Engineer: The surface this antibody Fv covers is a largely helical patch on a NIPSNAP domain-containing protein.

The target sequence is: MITCCIQYTIDPWKVEDFERYAKAWPPLIERCGGDLIGYYLPKEGANNFALALINFASLADYEKYRERLSADADAIENIRQMKESGCILVESRSFLRKV

The starting heavy and light chains are: VH: QVQLVQSGAEVKKPGASVKVSCKASGYTFTRGLINWVRQAPGQGLEWMGWINPQFGPTNYAQKVQGRVTMTADTSTSTAYMDLRSLRSDDTAVYYCARARLIDYQFAMDVWGQGTTVTVSS VL: DIVMTQTPLSLSVTPGQPASISCKSSQSVVHTGGETYLYWYLQKPGQPPQLLIYKASSRFSGVPDRFSGSGSGTDFTLKISRVEAEDVGIYYCMQQVQRPYTFGQGTKVEIK

The two are predicted to dock like this:
Amino acid sequence: MITCCIQYTIDPWKVEDFERYAKAWPPLIERCGGDLIGYYLPKEGANNFALALINFASLADYEKYRERLSADADAIENIRQMKESGCILVESRSFLRKV
Amino acid sequence: QVQLVQSGAEVKKPGASVKVSCKASGYTFTRGLINWVRQAPGQGLEWMGWINPQFGPTNYAQKVQGRVTMTADTSTSTAYMDLRSLRSDDTAVYYCARARLIDYQFAMDVWGQGTTVTVSS
Amino acid sequence: DIVMTQTPLSLSVTPGQPASISCKSSQSVVHTGGETYLYWYLQKPGQPPQLLIYKASSRFSGVPDRFSGSGSGTDFTLKISRVEAEDVGIYYCMQQVQRPYTFGQGTKVEIK
């Protein structure tokens, strides 16, 4: 079991665009084989940080998941809309183990 | 028109296997999940799992995990549910249902006619 | 597993009168992102189930506006403002917030 931790630096004036992006992901991640824990958007404090956590059985399963996601028409469209809006400034991925 | 047509009724003995087919038409088969839901006589509905026909990922209910295999053949637009090691309590009507995205959620909006599977000793 | 409990299990309704079905879940069916994963299905006699309501309150295409869903968290209600003969069948609530997806035990609606 591994957890993909995605940390986003978002444009604080485009949080609405990021929210739309994030709300589209749960069904798409699941049908491509990811186990989504959740998306987390700014509430208090920093206004430009967001987080996503996705579980996988292994890095091999993550690799298959990425391949499927890149070919999923709805995932492709969601990414296109995010790029058009410019709401994500930086994205960082870490692969963690639960203890 | 979107339609799911299932294979005919089956009578099986305990310990045997059954493979139910679900042929889709009227939509792009790879654009929806195929769920399988069963209904024992006089009982409610029980979700068994789904398959993503485009890429092959499946998710099975724990109760049938290890005994069920769900597959899809995109060249024939047909999904299959193979249930092994049958028991008398597997007697049910087996439905396939297409789930598509509606407002960010999967919803089972089209159902097959059902396939009666009877397991008797 | 999330248990979905429907009340009543059976209703006899005079045509044209309202009907109300309660569905209670053992855990919240609202995802952490605020979306509600609660559905209503109707299974007419001899037919497969058909979708009525998704997101607790959104009517599926072609469903008459006499059907309405409401509720939040763990408590949900399906209302039929004026029951018609074609509304006879078994109504199921269902959750998709976590696997396994689970249905209520069903509410049979009959005409008096």

What holds the two together?

Analyst: With residues numbered sequentially along each chain, the heavy loops gather around target Pro27, Glu30 and Arg31 and reach across to target Arg68 and Asp74. The light chain adds salt bridges to target Lys23 and Glu30. All structures and outcomes here are computed rather than measured, so a change in binding means a change in how a structure prediction model rates the interface. Each trial makes a replacement in the template, the best design so far.

Engineer: Heavy Phe106, in CDR-H3, rests against target Pro27 and Arg31. What does Phe106Glu do?

Analyst: It gives a far poorer predicted binder, with no reliable placement on the target. Glutamate could in principle pair with the arginine, but that apparently cannot substitute for a broad ring covering both residues.

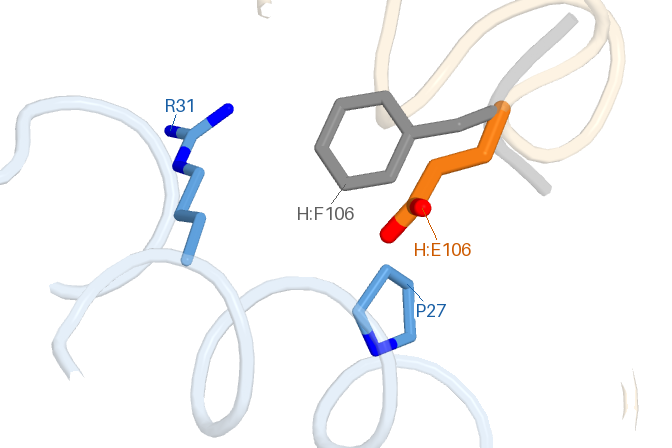
Heavy Phe106Glu beside target Pro27 and Arg31, with the old side chain gray, the new one orange and target residues blue. Here and below, any dashes link polar atoms that lie close in one sampled model; the text counts only contacts that most of the models share.

Engineer: In the same loop, heavy Tyr104 touches target Ala24. How does Tyr104Arg fare?

Analyst: This is a much poorer predicted binder, and its position is uncertain. A flexible, positive side chain may be a bad match for a small nonpolar contact next to target Lys23.

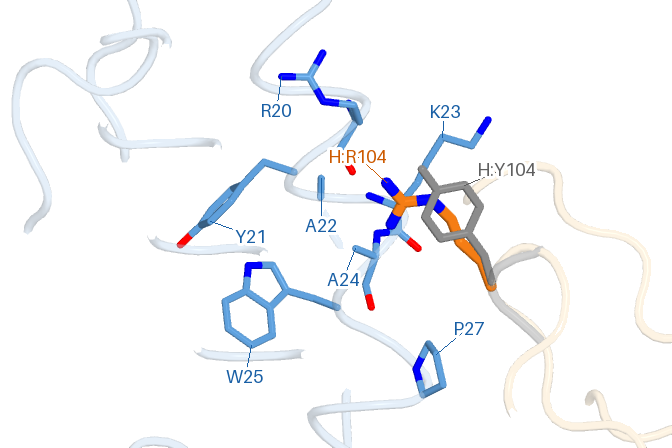
Heavy Tyr104Arg, laid onto the template's pose, near target Arg20, Lys23, Ala24 and Pro27.

Engineer: Light Arg99, in CDR-L3, forms a salt bridge with target Glu30. What about Arg99His?

Analyst: Predicted binding is about the same, and the template keeps arginine. Histidine lies against target Glu30 and hydrogen-bonds to it, which suggests that a polar partner can serve here without a full positive charge.

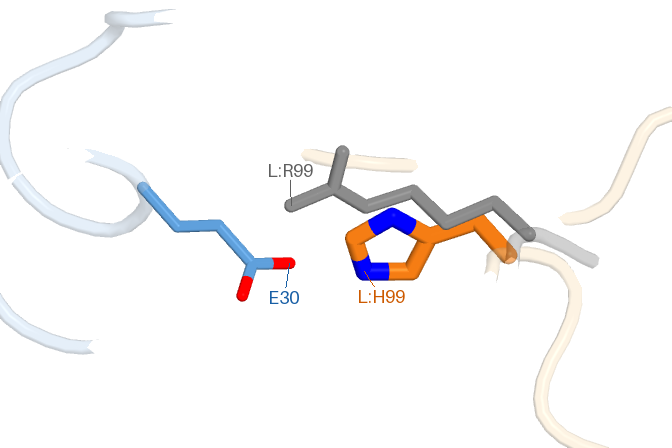
Light Arg99His beside target Glu30.

Engineer: Heavy Phe55, in CDR-H2, contacts target Cys32, Arg68, Ala71 and Asp72. What happens with Phe55Leu?

Analyst: The result is a far poorer predicted binder that finds no dependable pose. Leucine is also hydrophobic, so the ring's reach and flat shape probably matter beyond its greasiness.

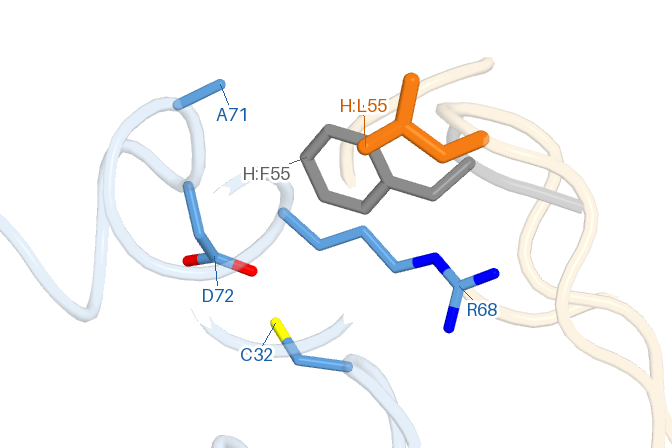
Heavy Phe55Leu among target Cys32, Arg68, Ala71 and Asp72.

Engineer: Back at heavy Tyr104, over target Ala24, what does Tyr104His give?

Analyst: It is a comparable predicted binder, so tyrosine stays. Histidine preserves the contact with target Ala24. Set beside the arginine result, this suggests that a flat ring is the useful feature and the tyrosine hydroxyl is dispensable.

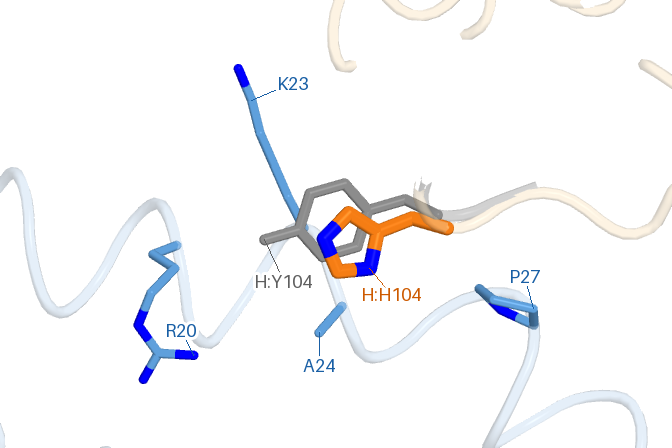
Heavy Tyr104His with target Arg20, Lys23, Ala24 and Pro27.

Engineer: Heavy Leu101, in CDR-H3, sits against target Pro27. How does Leu101Lys turn out?

Analyst: It makes a much poorer predicted binder, with no trustworthy arrangement to inspect. Lysine plausibly brings a charge that is costly to bury against proline, with the positive target Arg31 nearby.

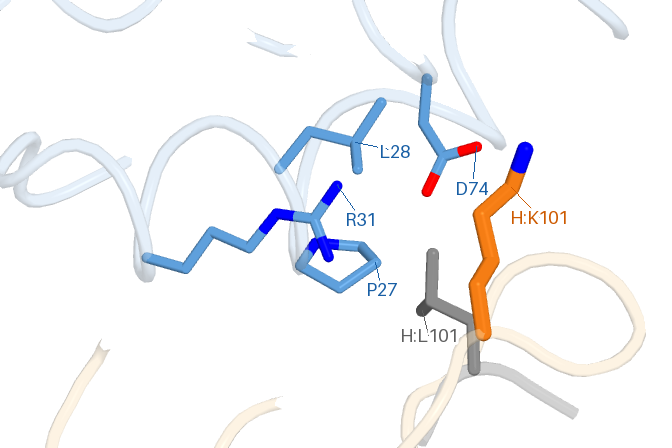
Heavy Leu101Lys near target Pro27, Leu28, Arg31 and Asp74.

Engineer: Heavy Pro57, in CDR-H2, leans on target Arg68. What comes of Pro57Asp?

Analyst: The variant is a poorer predicted binder. Aspartate keeps that contact and even forms a salt bridge with target Arg68, while heavy Phe55 loses touch with target Cys32. The charge pair may not repay the cost of stripping water from a carboxylate.

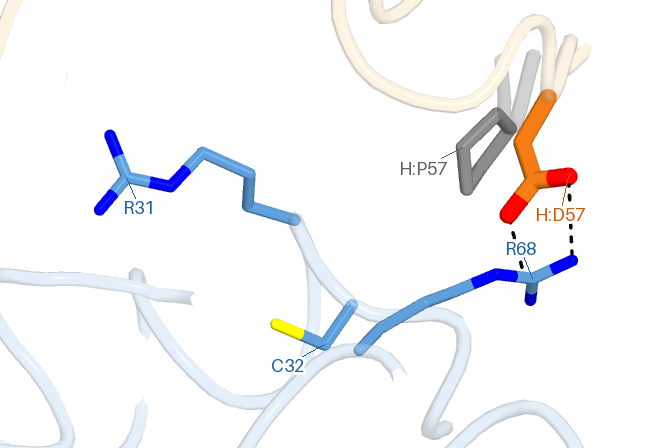
Heavy Pro57Asp beside target Arg31, Cys32 and Arg68.

Engineer: Heavy Gln105, in CDR-H3, has no consistent contact with the target. What does Gln105Asn do?

Analyst: It yields a far poorer predicted binder whose placement is unresolved. The contacts do not explain this. Glutamine might support the loop's shape in a way the shorter asparagine cannot, but that is conjecture.

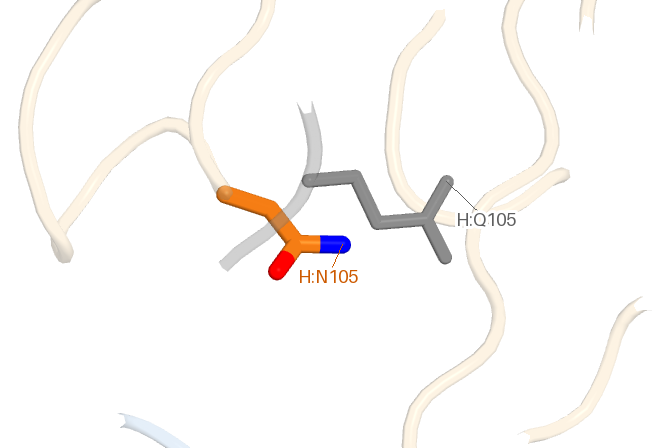
Heavy Gln105Asn, with no target residue close enough to be drawn.

Engineer: Heavy Asn52, in CDR-H2, hydrogen-bonds to the backbone of target Arg31. What about Asn52Val?

Analyst: That is a poorer predicted binder. Valine touches target Arg31, but its side chain cannot make the hydrogen bond, which is the likely cost. Elsewhere, light His31 gains contact with target Pro26, and heavy Phe55 parts from target Cys32.

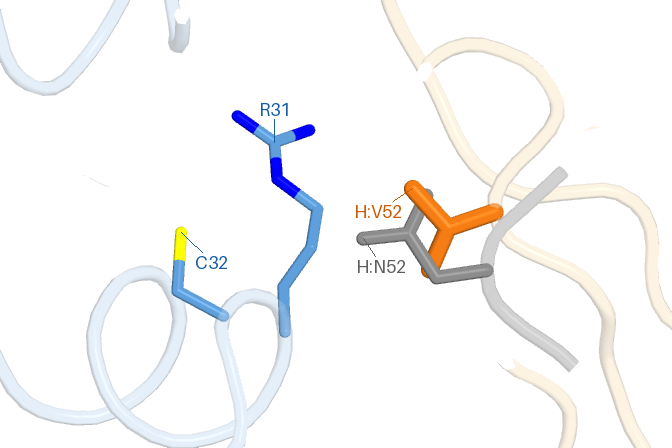
Heavy Asn52Val next to target Arg31 and Cys32.

Engineer: Returning to heavy Phe106 and its contacts with target Pro27 and Arg31, how does Phe106Ser fare?

Analyst: A much poorer predicted binder results, without a convincing pose. Since small, neutral serine suffers as glutamate does, losing the ring seems a better explanation than charge alone.

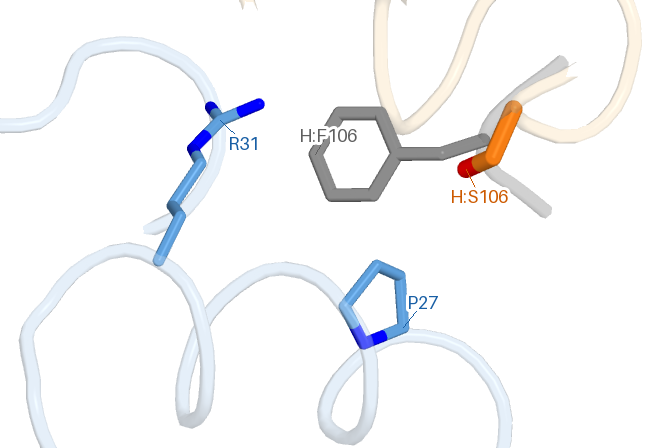
Heavy Phe106Ser with target Pro27 and Arg31.

Engineer: And heavy Phe55Lys, replacing the ring that meets target Cys32, Arg68, Ala71 and Asp72?

Analyst: It is a poorer predicted binder, though the drop is smaller than with leucine. Lysine only grazes target Arg68, and heavy Pro57 picks up the contact with target Cys32. Neither replacement appears able to reproduce the ring's broad coverage.

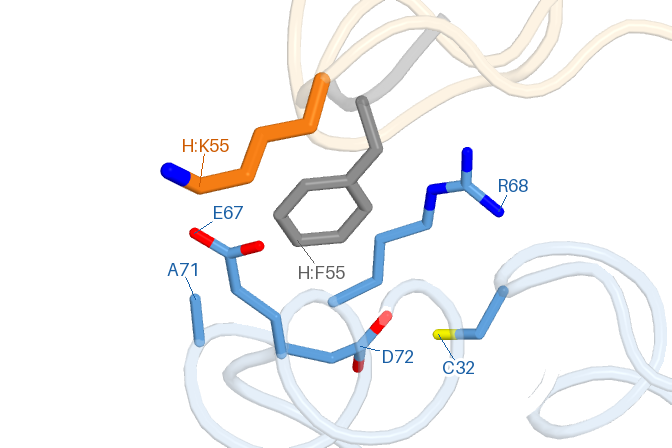
Heavy Phe55Lys among target Cys32, Glu67, Arg68, Ala71 and Asp72.

Engineer: What does heavy Asn52Met do, where asparagine bonds to the backbone of target Arg31?

Analyst: It produces a far poorer predicted binder that cannot be placed with confidence. Methionine lacks the amide's hydrogen-bond donor, and its extra length may also crowd a close approach to the target backbone.

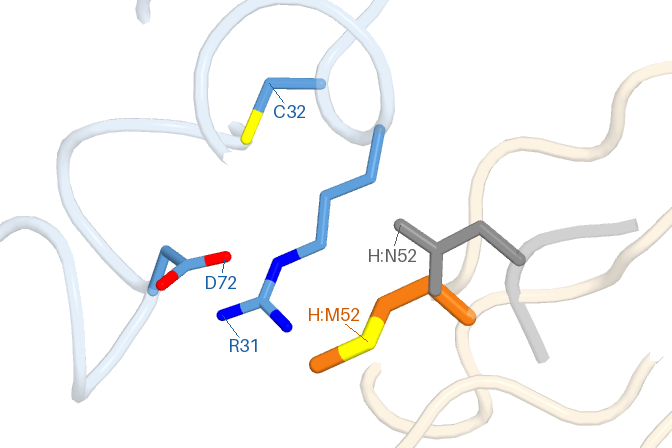
Heavy Asn52Met near target Arg31, Cys32 and Asp72.

Engineer: What about heavy Phe106Trp, at the ring lying on target Pro27 and Arg31?

Analyst: This is a better predicted binder and becomes the template. Tryptophan keeps both contacts and adds a hydrogen bond to the backbone of target Pro27. Heavy Arg31 gains a backbone hydrogen bond with target Arg31, although their like charges come close, and heavy Phe55 loses target Cys32. The indole probably helps by combining a wide face with a well-placed donor.

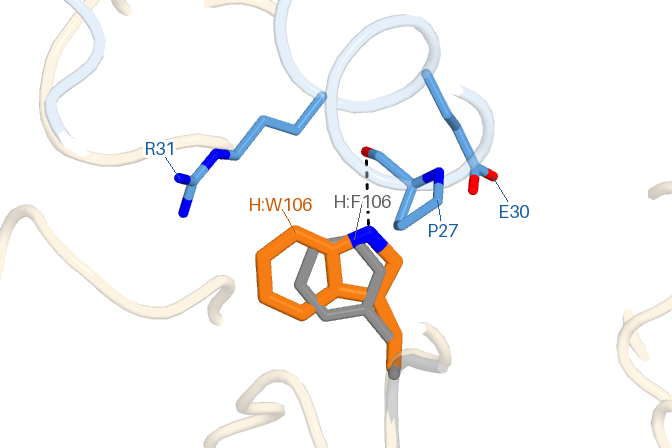
Heavy Phe106Trp beside target Pro27, Glu30 and Arg31.

Engineer: Heavy Trp106 now covers target Pro27 and Arg31 and bonds to the proline's backbone. How does Trp106Tyr compare?

Analyst: It is a poorer predicted binder, so tryptophan remains. Tyrosine still touches target Pro27 but hydrogen-bonds to target Arg31 instead. That arginine loses its contact with heavy Leu33, along with its backbone bond and close approach to heavy Arg31. A ring with a donor seems insufficient unless the geometry also fits.

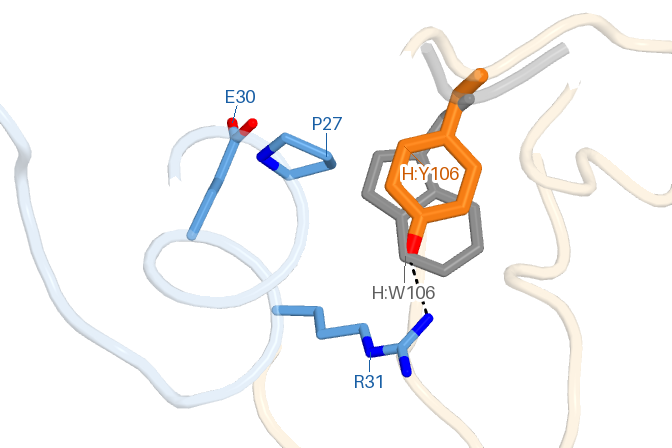
Heavy Trp106Tyr beside target Pro27, Glu30 and Arg31.

Engineer: Light Gly33, in CDR-L1, makes no lasting contact with the target. What happens with Gly33Leu?

Analyst: The design is a better predicted binder, and the replacement joins the template. Leucine nestles against target Ala22, Lys23 and Tyr39, while light Thr32 gains a hydrogen bond to the backbone of that tyrosine. The benefit likely comes from covering additional surface between a helix and a strand.

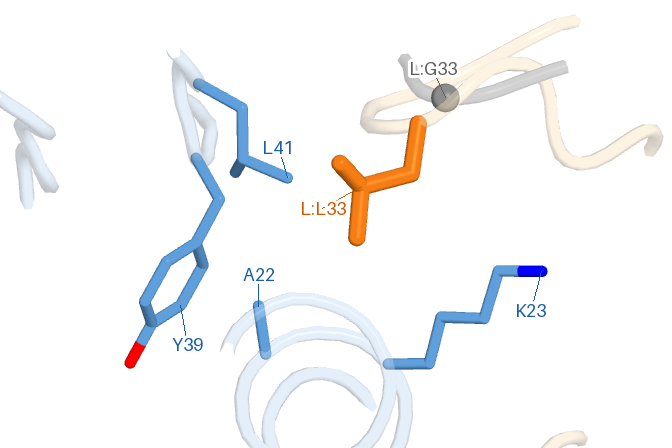
Light Gly33Leu with target Ala22, Lys23, Tyr39 and Leu41.

Engineer: In this template, heavy Asn52 still bonds to the backbone of target Arg31. What does Asn52Asp give?

Analyst: It gives a far poorer predicted binder. The antibody shifts, leaving aspartate just brushing target Pro26 and Pro27. Heavy Arg31 separates from target Arg31, and heavy Pro57 from target Arg68. Aspartate has nearly asparagine's shape but lacks its donor, so all three replacements here point to a need for that hydrogen bond.

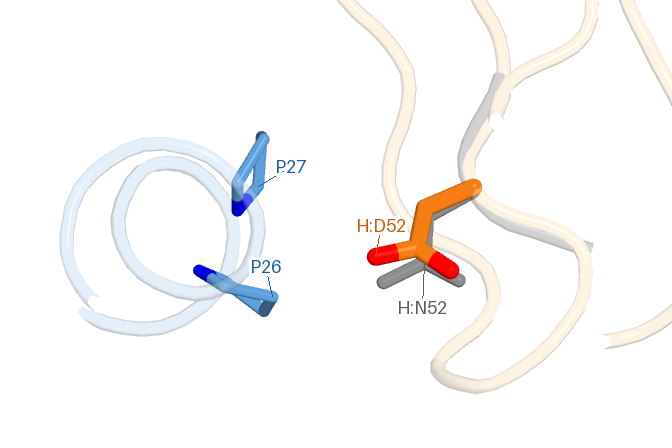
Heavy Asn52Asp near target Pro26 and Pro27, with the template laid onto the variant's pose.

Engineer: Heavy Pro57 touches target Arg68 in the template. How does Pro57Leu turn out?

Analyst: It makes a better predicted binder and is carried forward. Leucine contacts both target Cys32 and Arg68, while heavy Phe55 gives up target Asp72. Given the aspartate result, this spot appears to reward nonpolar reach more than charge pairing.

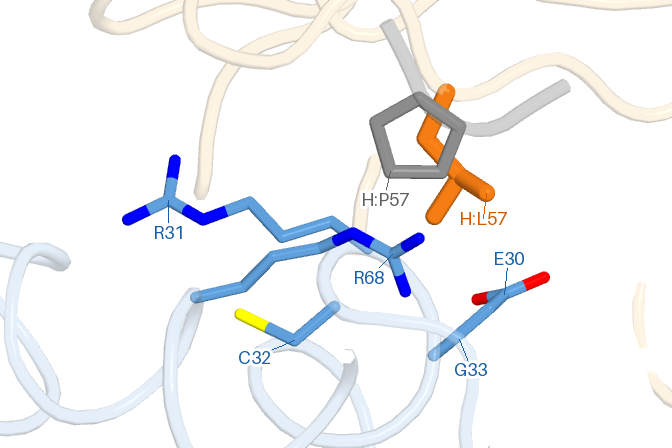
Heavy Pro57Leu near target Arg31, Cys32, Gly33 and Arg68.

Engineer: Light His31, in CDR-L1, lies against target Leu36. What does His31Tyr do?

Analyst: Predicted binding is essentially unchanged, and the template retains histidine. Tyrosine keeps the contact and adds a hydrogen bond to the backbone of target Leu36. That bond may do little more than replace one with water.

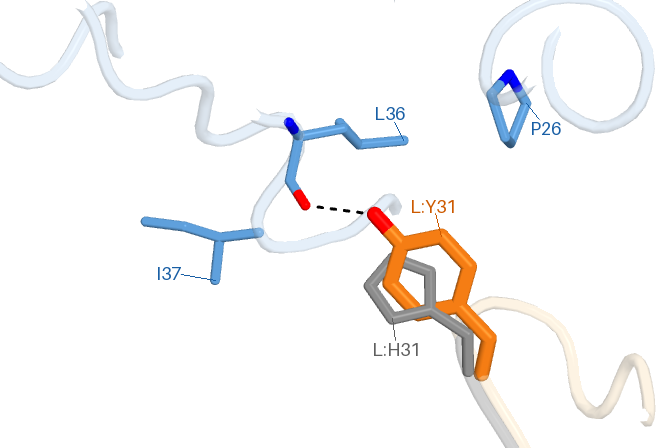
Light His31Tyr with target Pro26, Leu36 and Ile37.

Engineer: Which design is best overall?

Analyst: The one carrying heavy Pro57Leu + heavy Phe106Trp + light Gly33Leu. It is a far better predicted binder than the start, with a confidently modelled interface.

Its sequence is: VH: QVQLVQSGAEVKKPGASVKVSCKASGYTFTRGLINWVRQAPGQGLEWMGWINPQFGLTNYAQKVQGRVTMTADTSTSTAYMDLRSLRSDDTAVYYCARARLIDYQWAMDVWGQGTTVTVSS VL: DIVMTQTPLSLSVTPGQPASISCKSSQSVVHTLGETYLYWYLQKPGQPPQLLIYKASSRFSGVPDRFSGSGSGTDFTLKISRVEAEDVGIYYCMQQVQRPYTFGQGTKVEIK

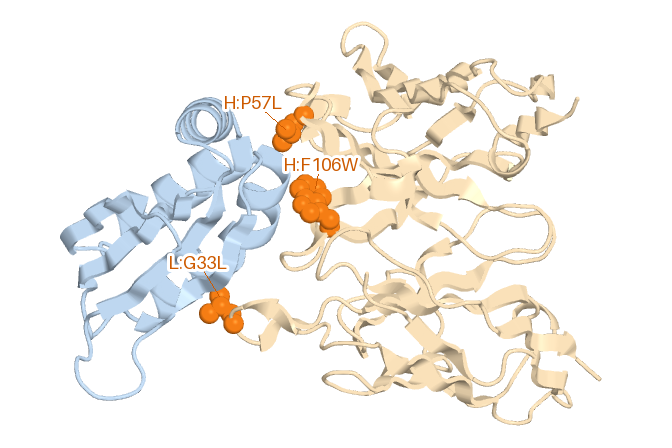
The whole final complex, with the target pale blue, the binder pale orange and the side chains of heavy Leu57, heavy Trp106 and light Leu33 as orange spheres.

Engineer: What does this target want from a binder?

Analyst: The predictions favor close packing around target Pro27 and Arg31, secured by hydrogen bonds to their backbone. That means tryptophan at heavy 106, asparagine at heavy 52 and a nonpolar side chain such as leucine at heavy 101. Around this core, they favor phenylalanine at heavy 55 and a ring, either tyrosine or histidine, at heavy 104. Leucines extend the covered surface, toward target Cys32 from heavy 57 and toward target Ala22 and Tyr39 from light 33. Target Glu30 accepts either arginine or histidine at light 99 as a polar partner.

The predictions argue against putting charges at the packing positions, even where a salt bridge can form, and against giving up the rings or the donor at heavy 52. They also favor keeping heavy Gln105, which shows that a residue can matter without a steady contact of its own.